The target was a flavin-dependent oxidoreductase of the luciferase-like monooxygenase (LLM) class, from Actinomycetota. The site was a set of beta strands with mixed hydrophobic and polar side chains, bordered by loops and short helices.

Target sequence: MGSFKTEAIAFDSSDTSPVVREMDSLADRGDGLGWINIGPGLRDDQIERLPAPTMLGRWFSGRGPAVPMATWTPPRGASTGALPTIGVEHGAGPKALDRLGDAGAPLPAGWRKVQDHAKNGIVVQPAAGASHDEVLGWLLSACWALCPIEIEDHWLAEVHRPG

Starting design, a 76-residue minibinder: RRVAYYLYQKLRGFVKGVTLIFPELAEETERLAGAAYDALMIEVESDPDADLEEVLRRFEEAASRIRSALADRALS

The two are predicted to dock like this:
């Protein structure tokens, strides 16, 4: 019975514990399965102000999503090949990590850059020992800094868990 | 519109998660999701009264097929 179940969690930075608990739960499985997608919770009027649908209406447009979307994957046990990996897809163009550093969200010490691509976004690996609170905090900061519109402290997490 | 935004975000998130966990499936997963998204968006753009629940159901069917393929490969 190979399937994934999805649960949605609305949260803000004053109470990230529901999402941190899900990160803890997926990591405790030890198999590296499951993931969490995190993005800004936008009001309908904010969505209406986004770039014209034609920029977002084609999957293979050659550009990343205008509104950033973060992804966190759990580690596999003690395997070095299955270290936790996080991604941030965005439409802010190349050298996004440099821009994040300038905006007050530098890649934390010990974290490793895997990818910084204009279309495919950022992929990094947190340092061993980084807490889930610390990782989630950086993801929110990155999404905030890379978002082309002003957003509020309202976020949506989609937890994908093996069934 | 709002539906297009959430469909895009949900599909991108699903593909990204799969790609990070099973990188060998990344190209196939991206291709399937992109084809599904483009087809659904053409239908939504051509019919402003499109049944949003039906569009979401077809999205879930595509996602379910991708999940099944991933489960089979994870077990092999």
């Amino acid at each position: 019975m190979g399937s994934f179940k999805t649960e949605a969690i609305a949260f803000d930075s004053s109470d990230t514990s529901p999402v941190v608990r899900e990160m803890d739960s997926l990591a405790d499985r030890g198999d590296g399965l499951g993931w969490i997608n995190i993005g800004p919770g936008l009001r309908d009027d904010q969505i209406e102000r986004l770039p014209a649908p034609t920029m977002l209406g084609r999957w293979f447009s050659g550009r990343g999503p205008a509104v950033p979307m973060a992804t966190w994957t759990p580690p596999r046990g003690a395997s070095t090949g299955a270290l936790p990996t996080i991604g941030v897809e965005h439409g802010a163009g190349p050298k996004a990590l440099d821009r994040l550093g300038d905006a007050g969200a530098p890649l934390p010490a010990g974290w490793r850059k895997v990818q910084d691509h204009a279309k495919n976004g950022i992929v990094v690996q947190p340092a061993a020992g980084a807490s889930h609170d610390e990782v989630l905090g950086w993801l929110l900061s990155a999404c905030w800094a890379l978002c082309p519109i002003e957003i509020e402290d309202h976020w949506l997490a989609e937890v994908h868990r093996p069934g | 519109r709002r539906v297009a935004y959430y469909l895009y975000q949900k599909l991108r998130g699903f593909v990204k998660g799969v790609t990070l966990i099973f990188p060998e499936l990344a190209e196939e997963t991206e291709r399937l999701a992109g084809a599904a998204y483009d087809a659904l968006m053409i239908e939504v753009e051509s019919d402003p009264d499109a049944d949003l629940e039906e569009v979401l159901r077809r999205f879930e069917e595509a996602a379910s097929r991708i999940r099944s393929a991933l489960a089979d490969r994870a077990l092999s």

Every structure and outcome here came from prediction, and none from experiment.

The first of the binder's three helices made most of the interface, running from target Asp44 and Ile47, past Glu89, to the strands bearing target Trp35, Thr71 and Thr73. Helix 2 met target Trp59, and helix 3 reached target Phe4.

The predicted outcome of the first swaps, G17T, I21H and E30Y, was no real change in binding. On helix 1, Thr17 settled against target Trp35, which glycine had only grazed, but His21 kept just target Thr73, giving up isoleucine's contacts with Leu33, Gly34 and Trp35. On helix 2, position 30 traded target Trp59 for hydrogen bonds to Arg58 and Glu89. The binder shifted, and gains and losses may have cancelled. The starting design stayed.

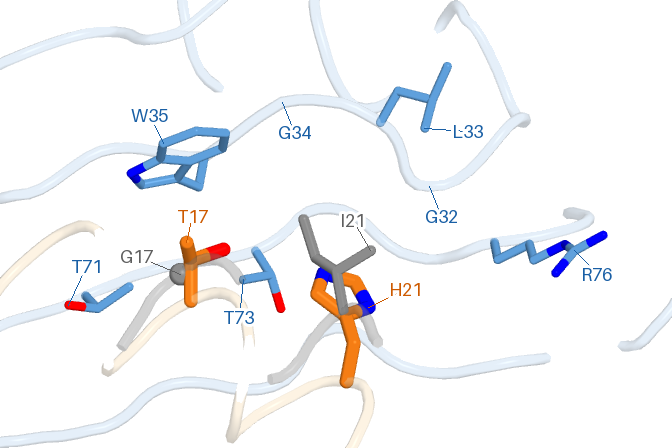
I21H and G17T near target Leu33, Trp35 and Thr73, with old side chains gray, new ones orange and target residues blue. These views use one predicted model apiece and draw its polar contacts as dashes; the discussion ignores those that don't recur across predictions.

For Q9R with R67F, the computed change in binding was an increase. Gln9 had hardly reached the target, whereas Arg9 hydrogen-bonded to the backbone of target Val67 and Pro68. On helix 3, Phe67 kept the old arginine's contact with target Phe4 and added Trp35. Arginine is a good donor to exposed loop carbonyls, and a phenyl ring suits aromatic neighbours, so either swap could have helped. Both were carried forward.

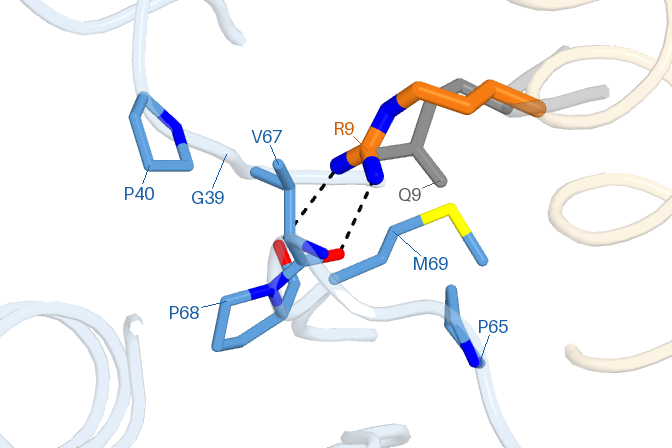
Q9R beside target Pro65, Val67, Pro68 and Met69.

In the R12F, F14Y and L20S variant, the modelled hold on the target was weaker than in the best design so far. Phe12 lay against target Arg58, Pro65 and Met69 but could not keep arginine's salt bridge to Glu89. Tyr14 added a hydrogen bond to target Thr6. Ser20 was too short to cover target Thr71, Thr73, Ile86 and Val123 as leucine had. The lost bridge and the uncovered patch were both plausible costs.

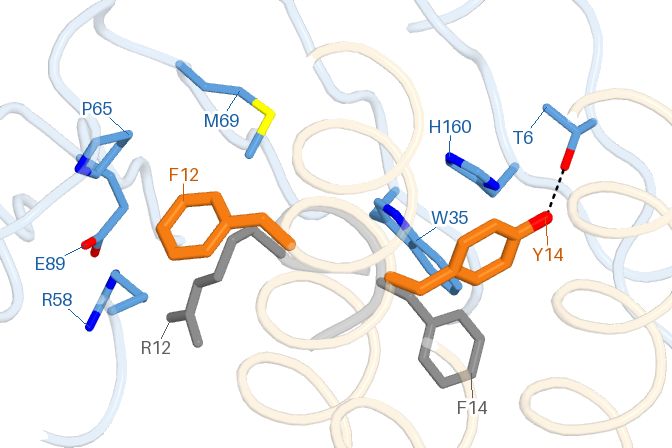
R12F and F14Y with target Thr6, Trp35, Arg58 and Glu89.

R9H alone left predicted binding essentially unchanged. His9 only skimmed the target loop, losing the backbone hydrogen bonds to Val67 and Pro68. Those bonds therefore seemed dispensable, which pointed indirectly to binder Phe67 as the source of the earlier gain. Arg9 was retained.

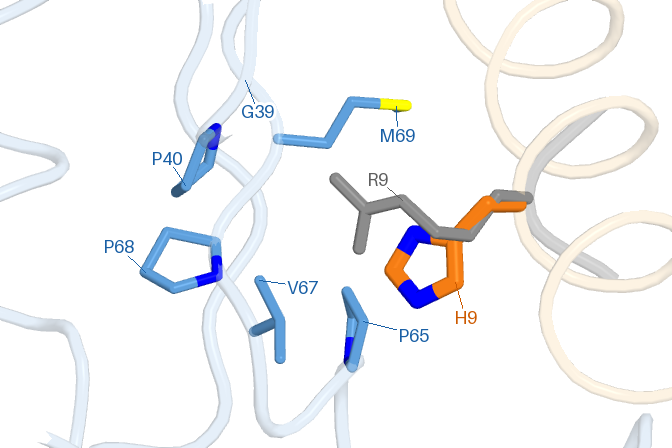
R9H beside target Pro65, Val67, Pro68 and Met69.

The computed change for R12P with L20R was a large decrease in binding. Pro12 touched target Met69 but lost the Glu89 salt bridge, and proline, lacking an amide hydrogen, probably strained helix 1. Arg20 hydrogen-bonded to target Thr85 while abandoning Thr71, Ile86 and Val123, putting a charge where leucine had met hydrophobic surface. Either swap could have done the damage.

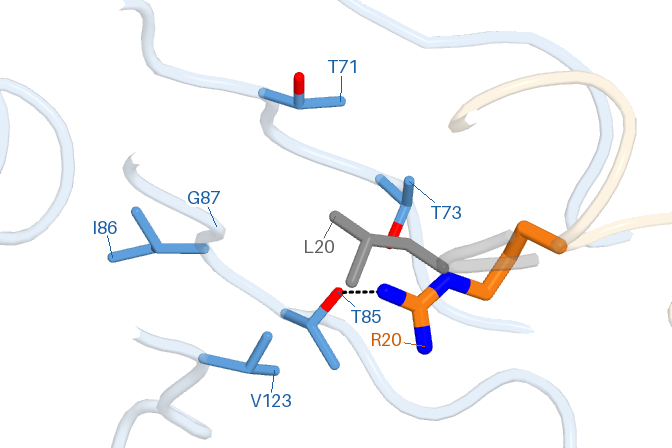
L20R among target Thr71, Thr73, Thr85 and Val123.

With R1I, the design was predicted to bind about as strongly as the best design so far. The binder's Arg1 had hydrogen-bonded to the backbone of target Glu48 and Leu50, while isoleucine kept only a contact with Leu56. Chain ends tend to be mobile and well solvated, which may be why these bonds counted for little.

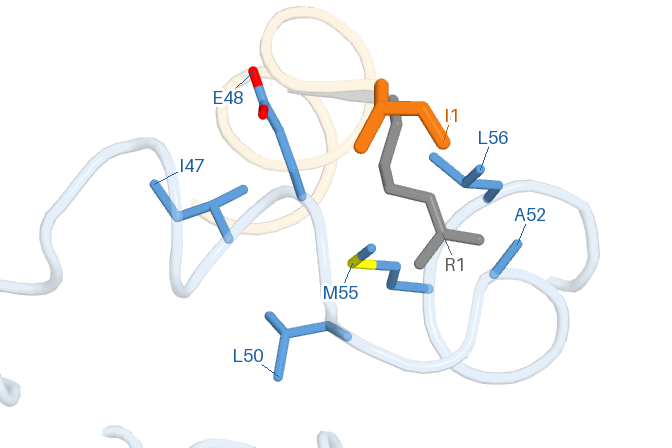
R1I near target Glu48, Leu50 and Leu56.

The expected outcome of F14Y, L20Q and E43A was no appreciable change in binding. Tyr14 stayed on target Trp35, added His160 and again hydrogen-bonded to Thr6. Gln20 exchanged leucine's contacts with target Ile86 and Val123 for hydrogen bonds to Thr73 and the backbone of Thr71 and Gly87, perhaps a fair trade on a threonine-rich surface. Binder position 43 made no lasting contact either way. Nothing was kept, but tolerance of Tyr14 here suggested that R12F or L20S had caused the earlier loss.

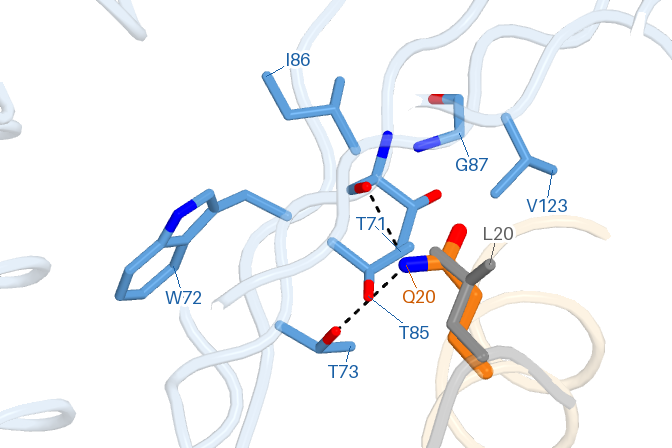
L20Q among target Thr71, Thr73, Thr85 and Gly87.

For G17A, the predicted change was a large increase in binding. Gly17 had only brushed target Trp35, Thr71 and Thr73, whereas the alanine methyl rested on the Trp35 ring. Elsewhere, binder Phe14 reached target Phe4 and binder Glu60 hydrogen-bonded to target Thr6, although binder Gly13 lost its backbone bond to Trp35. Alanine probably filled a small gap while steadying helix 1. Threonine had reached the same ring without a net gain, but it favors helices less and had come with other swaps. Ala17 was carried forward.

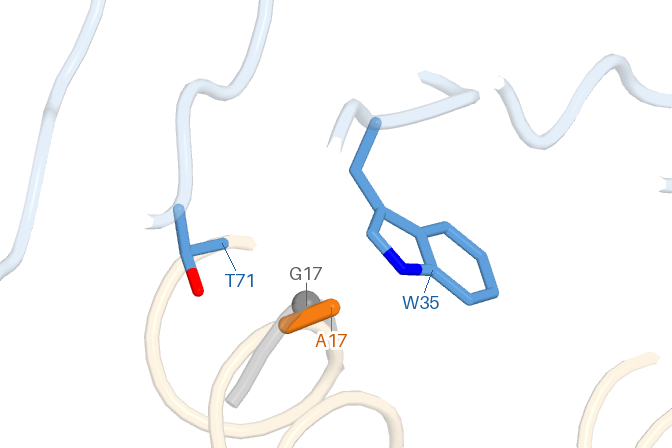
G17A beside target Trp35 and Thr71.

In the L11K, R12E and K16M variant, modelled binding was stronger than in the best design so far. Met16 lost lysine's hydrogen bond to the backbone of target Asn120 but kept Thr71 and Glu89 and spread onto Gly87 and Val123, as suits a flexible nonpolar chain. Position 12 switched its salt bridge from target Glu89 to Arg58, at the price of sitting near Glu89's like charge. Neither leucine nor lysine at binder position 11 engaged the target steadily. The credit could not be divided, and all three were kept.

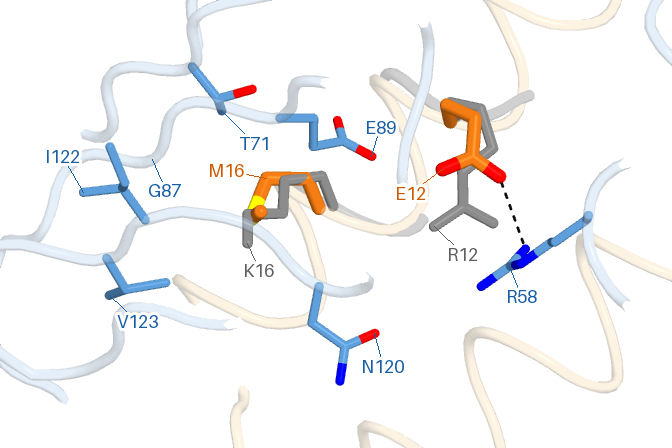
K16M and R12E with target Arg58, Thr71, Glu89 and Val123.

S68T produced no real change in predicted binding. This helix 3 residue simply moved its hydrogen bond from the backbone of target Met1 to that of Gly2. Either small hydroxyl side chain seemed adequate beside the target's N-terminus, and serine stayed.

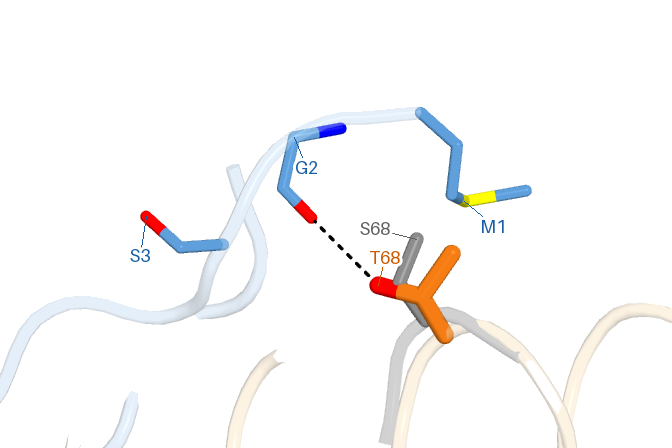
S68T beside target Met1, Gly2 and Ser3.

The computed change in binding for R1F was negligible. Phe1 found no stable partner, giving up arginine's salt bridge to target Glu48 and its contacts with Leu50 and Ala52. Binder Tyr8 meanwhile moved from target Pro53 to Leu56 and Gly57. As with isoleucine, the binder's first residue appeared to matter little.

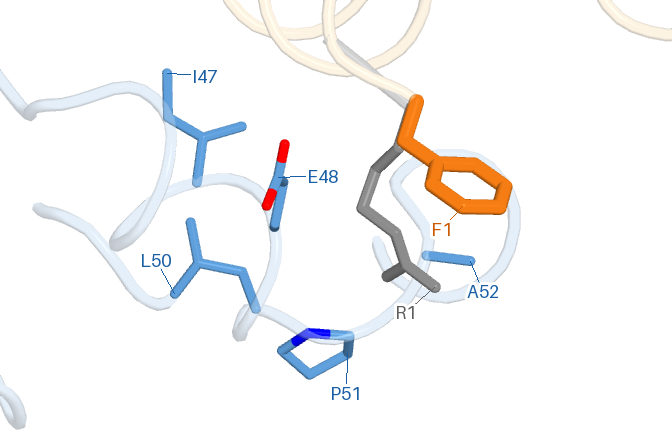
R1F near target Glu48, Leu50 and Ala52.

With R2H and S64V, predicted affinity roughly matched that of the best design so far. His2 replaced the salt bridge to target Asp44 with a bond to its backbone and leaned on Ile47 and Glu48. On helix 3, Val64 exchanged serine's hydrogen bond to the backbone of target Phe4 for nonpolar contact with that residue. These looked like even trades, and neither was kept.

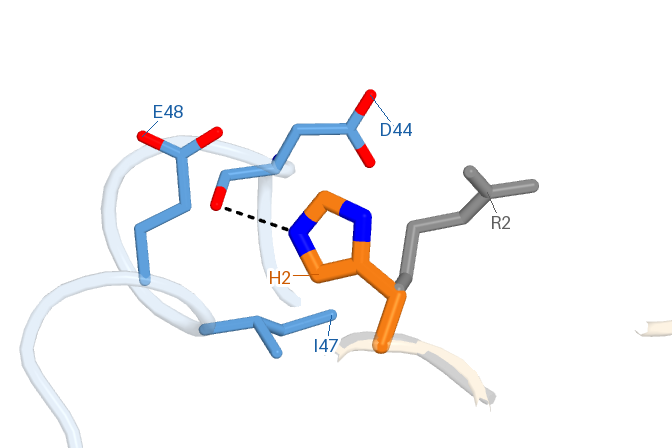
R2H beside target Asp44, Ile47 and Glu48.

The predicted outcome of E12D, F14A and D38N was a large loss of binding. The binder could not be placed reliably, so only the old contacts offered clues. Phe14 had sat against target Phe4 and Trp35, Glu12 had paired with target Arg58, and Asp38 had touched target Met55. Removing the ring from that aromatic cluster was the most obvious suspect, though the shorter acid or the neutralized position 38 might have contributed.

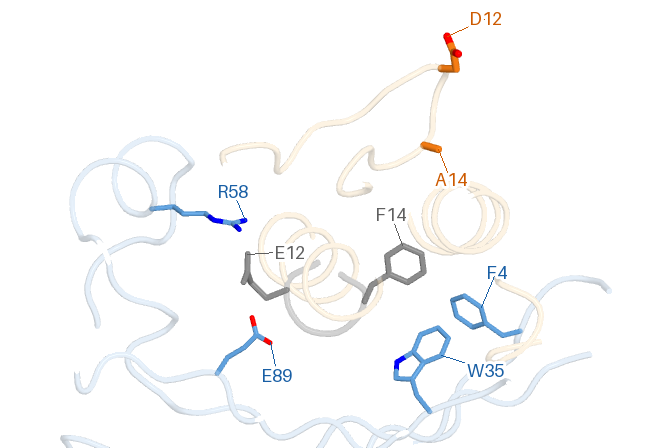
E12D and F14A laid onto the earlier design's pose, with target Phe4, Trp35, Arg58 and Glu89.

For Y8F, I21L and S64L, computed binding fell sharply. Phe8 still met target Pro53 and Pro65, and Leu21 still met target Thr73. Leu64 lost serine's bond to the backbone of target Phe4, and binder Phe67 came away from target Leu33. Valine had given up that same bond without evident harm, so the contacts did not explain so large a drop.

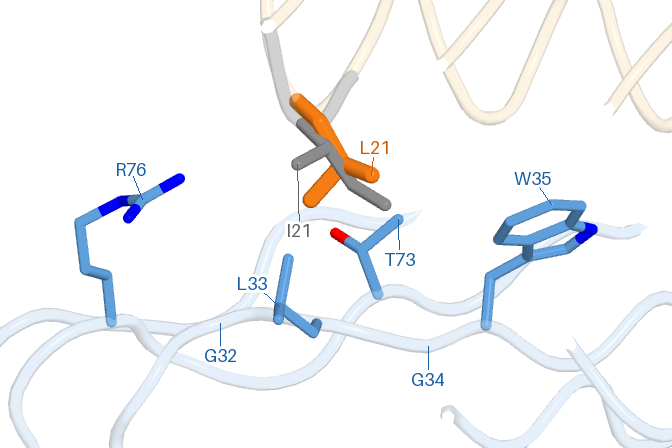
I21L near target Leu33, Trp35 and Thr73.

In the K11D variant, the predicted association was weaker than in the best design so far. Yet Asp11 formed a salt bridge with target Arg58, where lysine had no steady partner. An acid here may have competed with binder Glu12 for that arginine, or crowded more negative charge near target Glu89. Binder Leu20 also lost touch with target Ile86. Lys11 stayed.

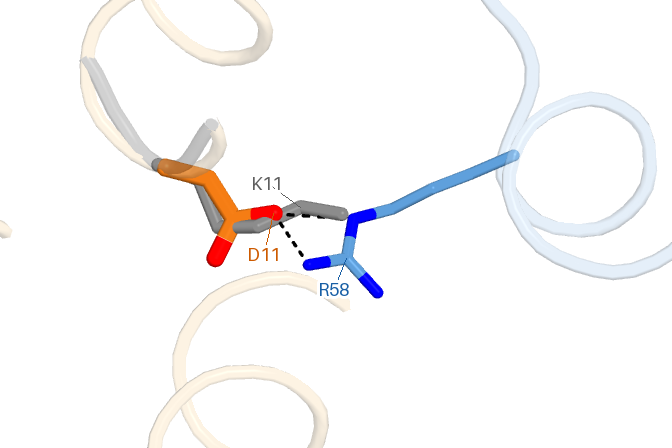
K11D beside target Arg58.

L75F made no real difference to modelled binding. Near the end of helix 3, leucine had rested on target Met1, whereas phenylalanine only grazed target Leu33, which binder Phe67 no longer reached. This edge of the interface seemed to offer a larger ring nothing to fill.

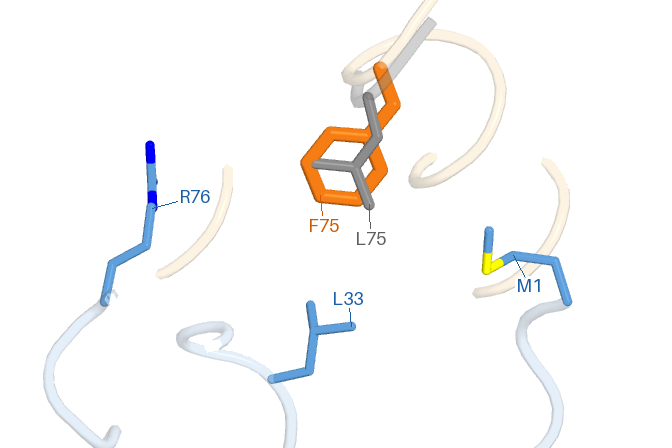
L75F near target Met1, Leu33 and Arg76.

The predicted change for F14H with I21W was a steep decrease in binding, and no trustworthy arrangement of the complex emerged. Histidine put a smaller, polar ring where Phe14 had joined target Phe4 and Trp35, while tryptophan may have been too bulky for Ile21's place against target Thr73. Their effects could not be separated, and neither was kept.

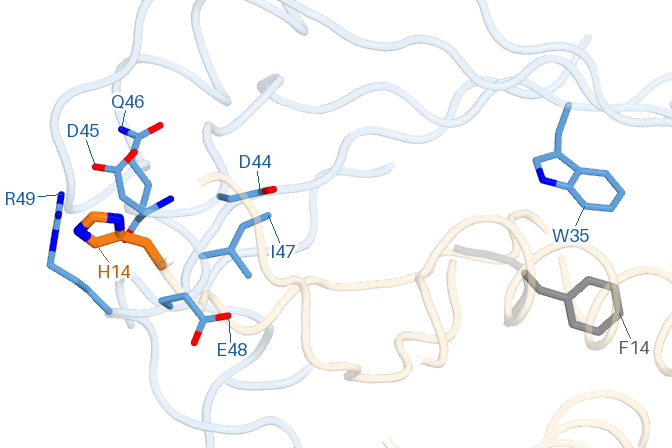
F14H laid onto the earlier design's pose, with target Trp35 and Asp44 through Arg49.

The best design overall carried Q9R, L11K, R12E, K16M, G17A and R67F. It was predicted to bind far better than the start, with a confidently modelled interface.

Final sequence: RRVAYYLYRKKEGFVMAVTLIFPELAEETERLAGAAYDALMIEVESDPDADLEEVLRRFEEAASRIFSALADRALS

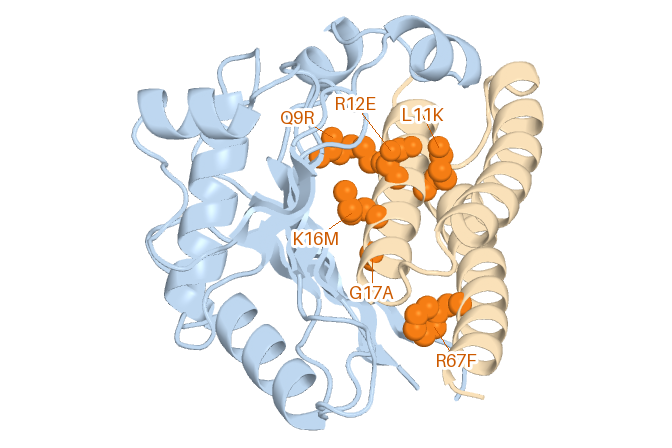
The whole final complex, with the target pale blue, the binder pale orange and side chains that differ from the start as orange spheres.

Against this target, the predictions favored close nonpolar packing around its Phe4 and Trp35. The clearest preference was alanine over glycine at binder position 17, the only gain traced to a single swap. Around it they favored aromatic rings at 14 and 67, with tyrosine tolerated at 14. Over target Thr71 and Val123, they favored methionine at binder position 16 and leucine at 20, where glutamine also seemed acceptable. Met16 came as part of a set with binder Lys11 and Glu12, the latter facing target Arg58.

Binder positions 1, 2, 9, 68 and 75 accepted the swaps tried, and an extra hydrogen bond or salt bridge was a poor guide to predicted affinity. The predictions argued directly against aspartate at 11. Less certainly, because these swaps came in groups, they argued against proline or phenylalanine at 12, alanine or histidine at 14, serine or arginine at 20, tryptophan at 21, and the combination of Y8F, I21L and S64L.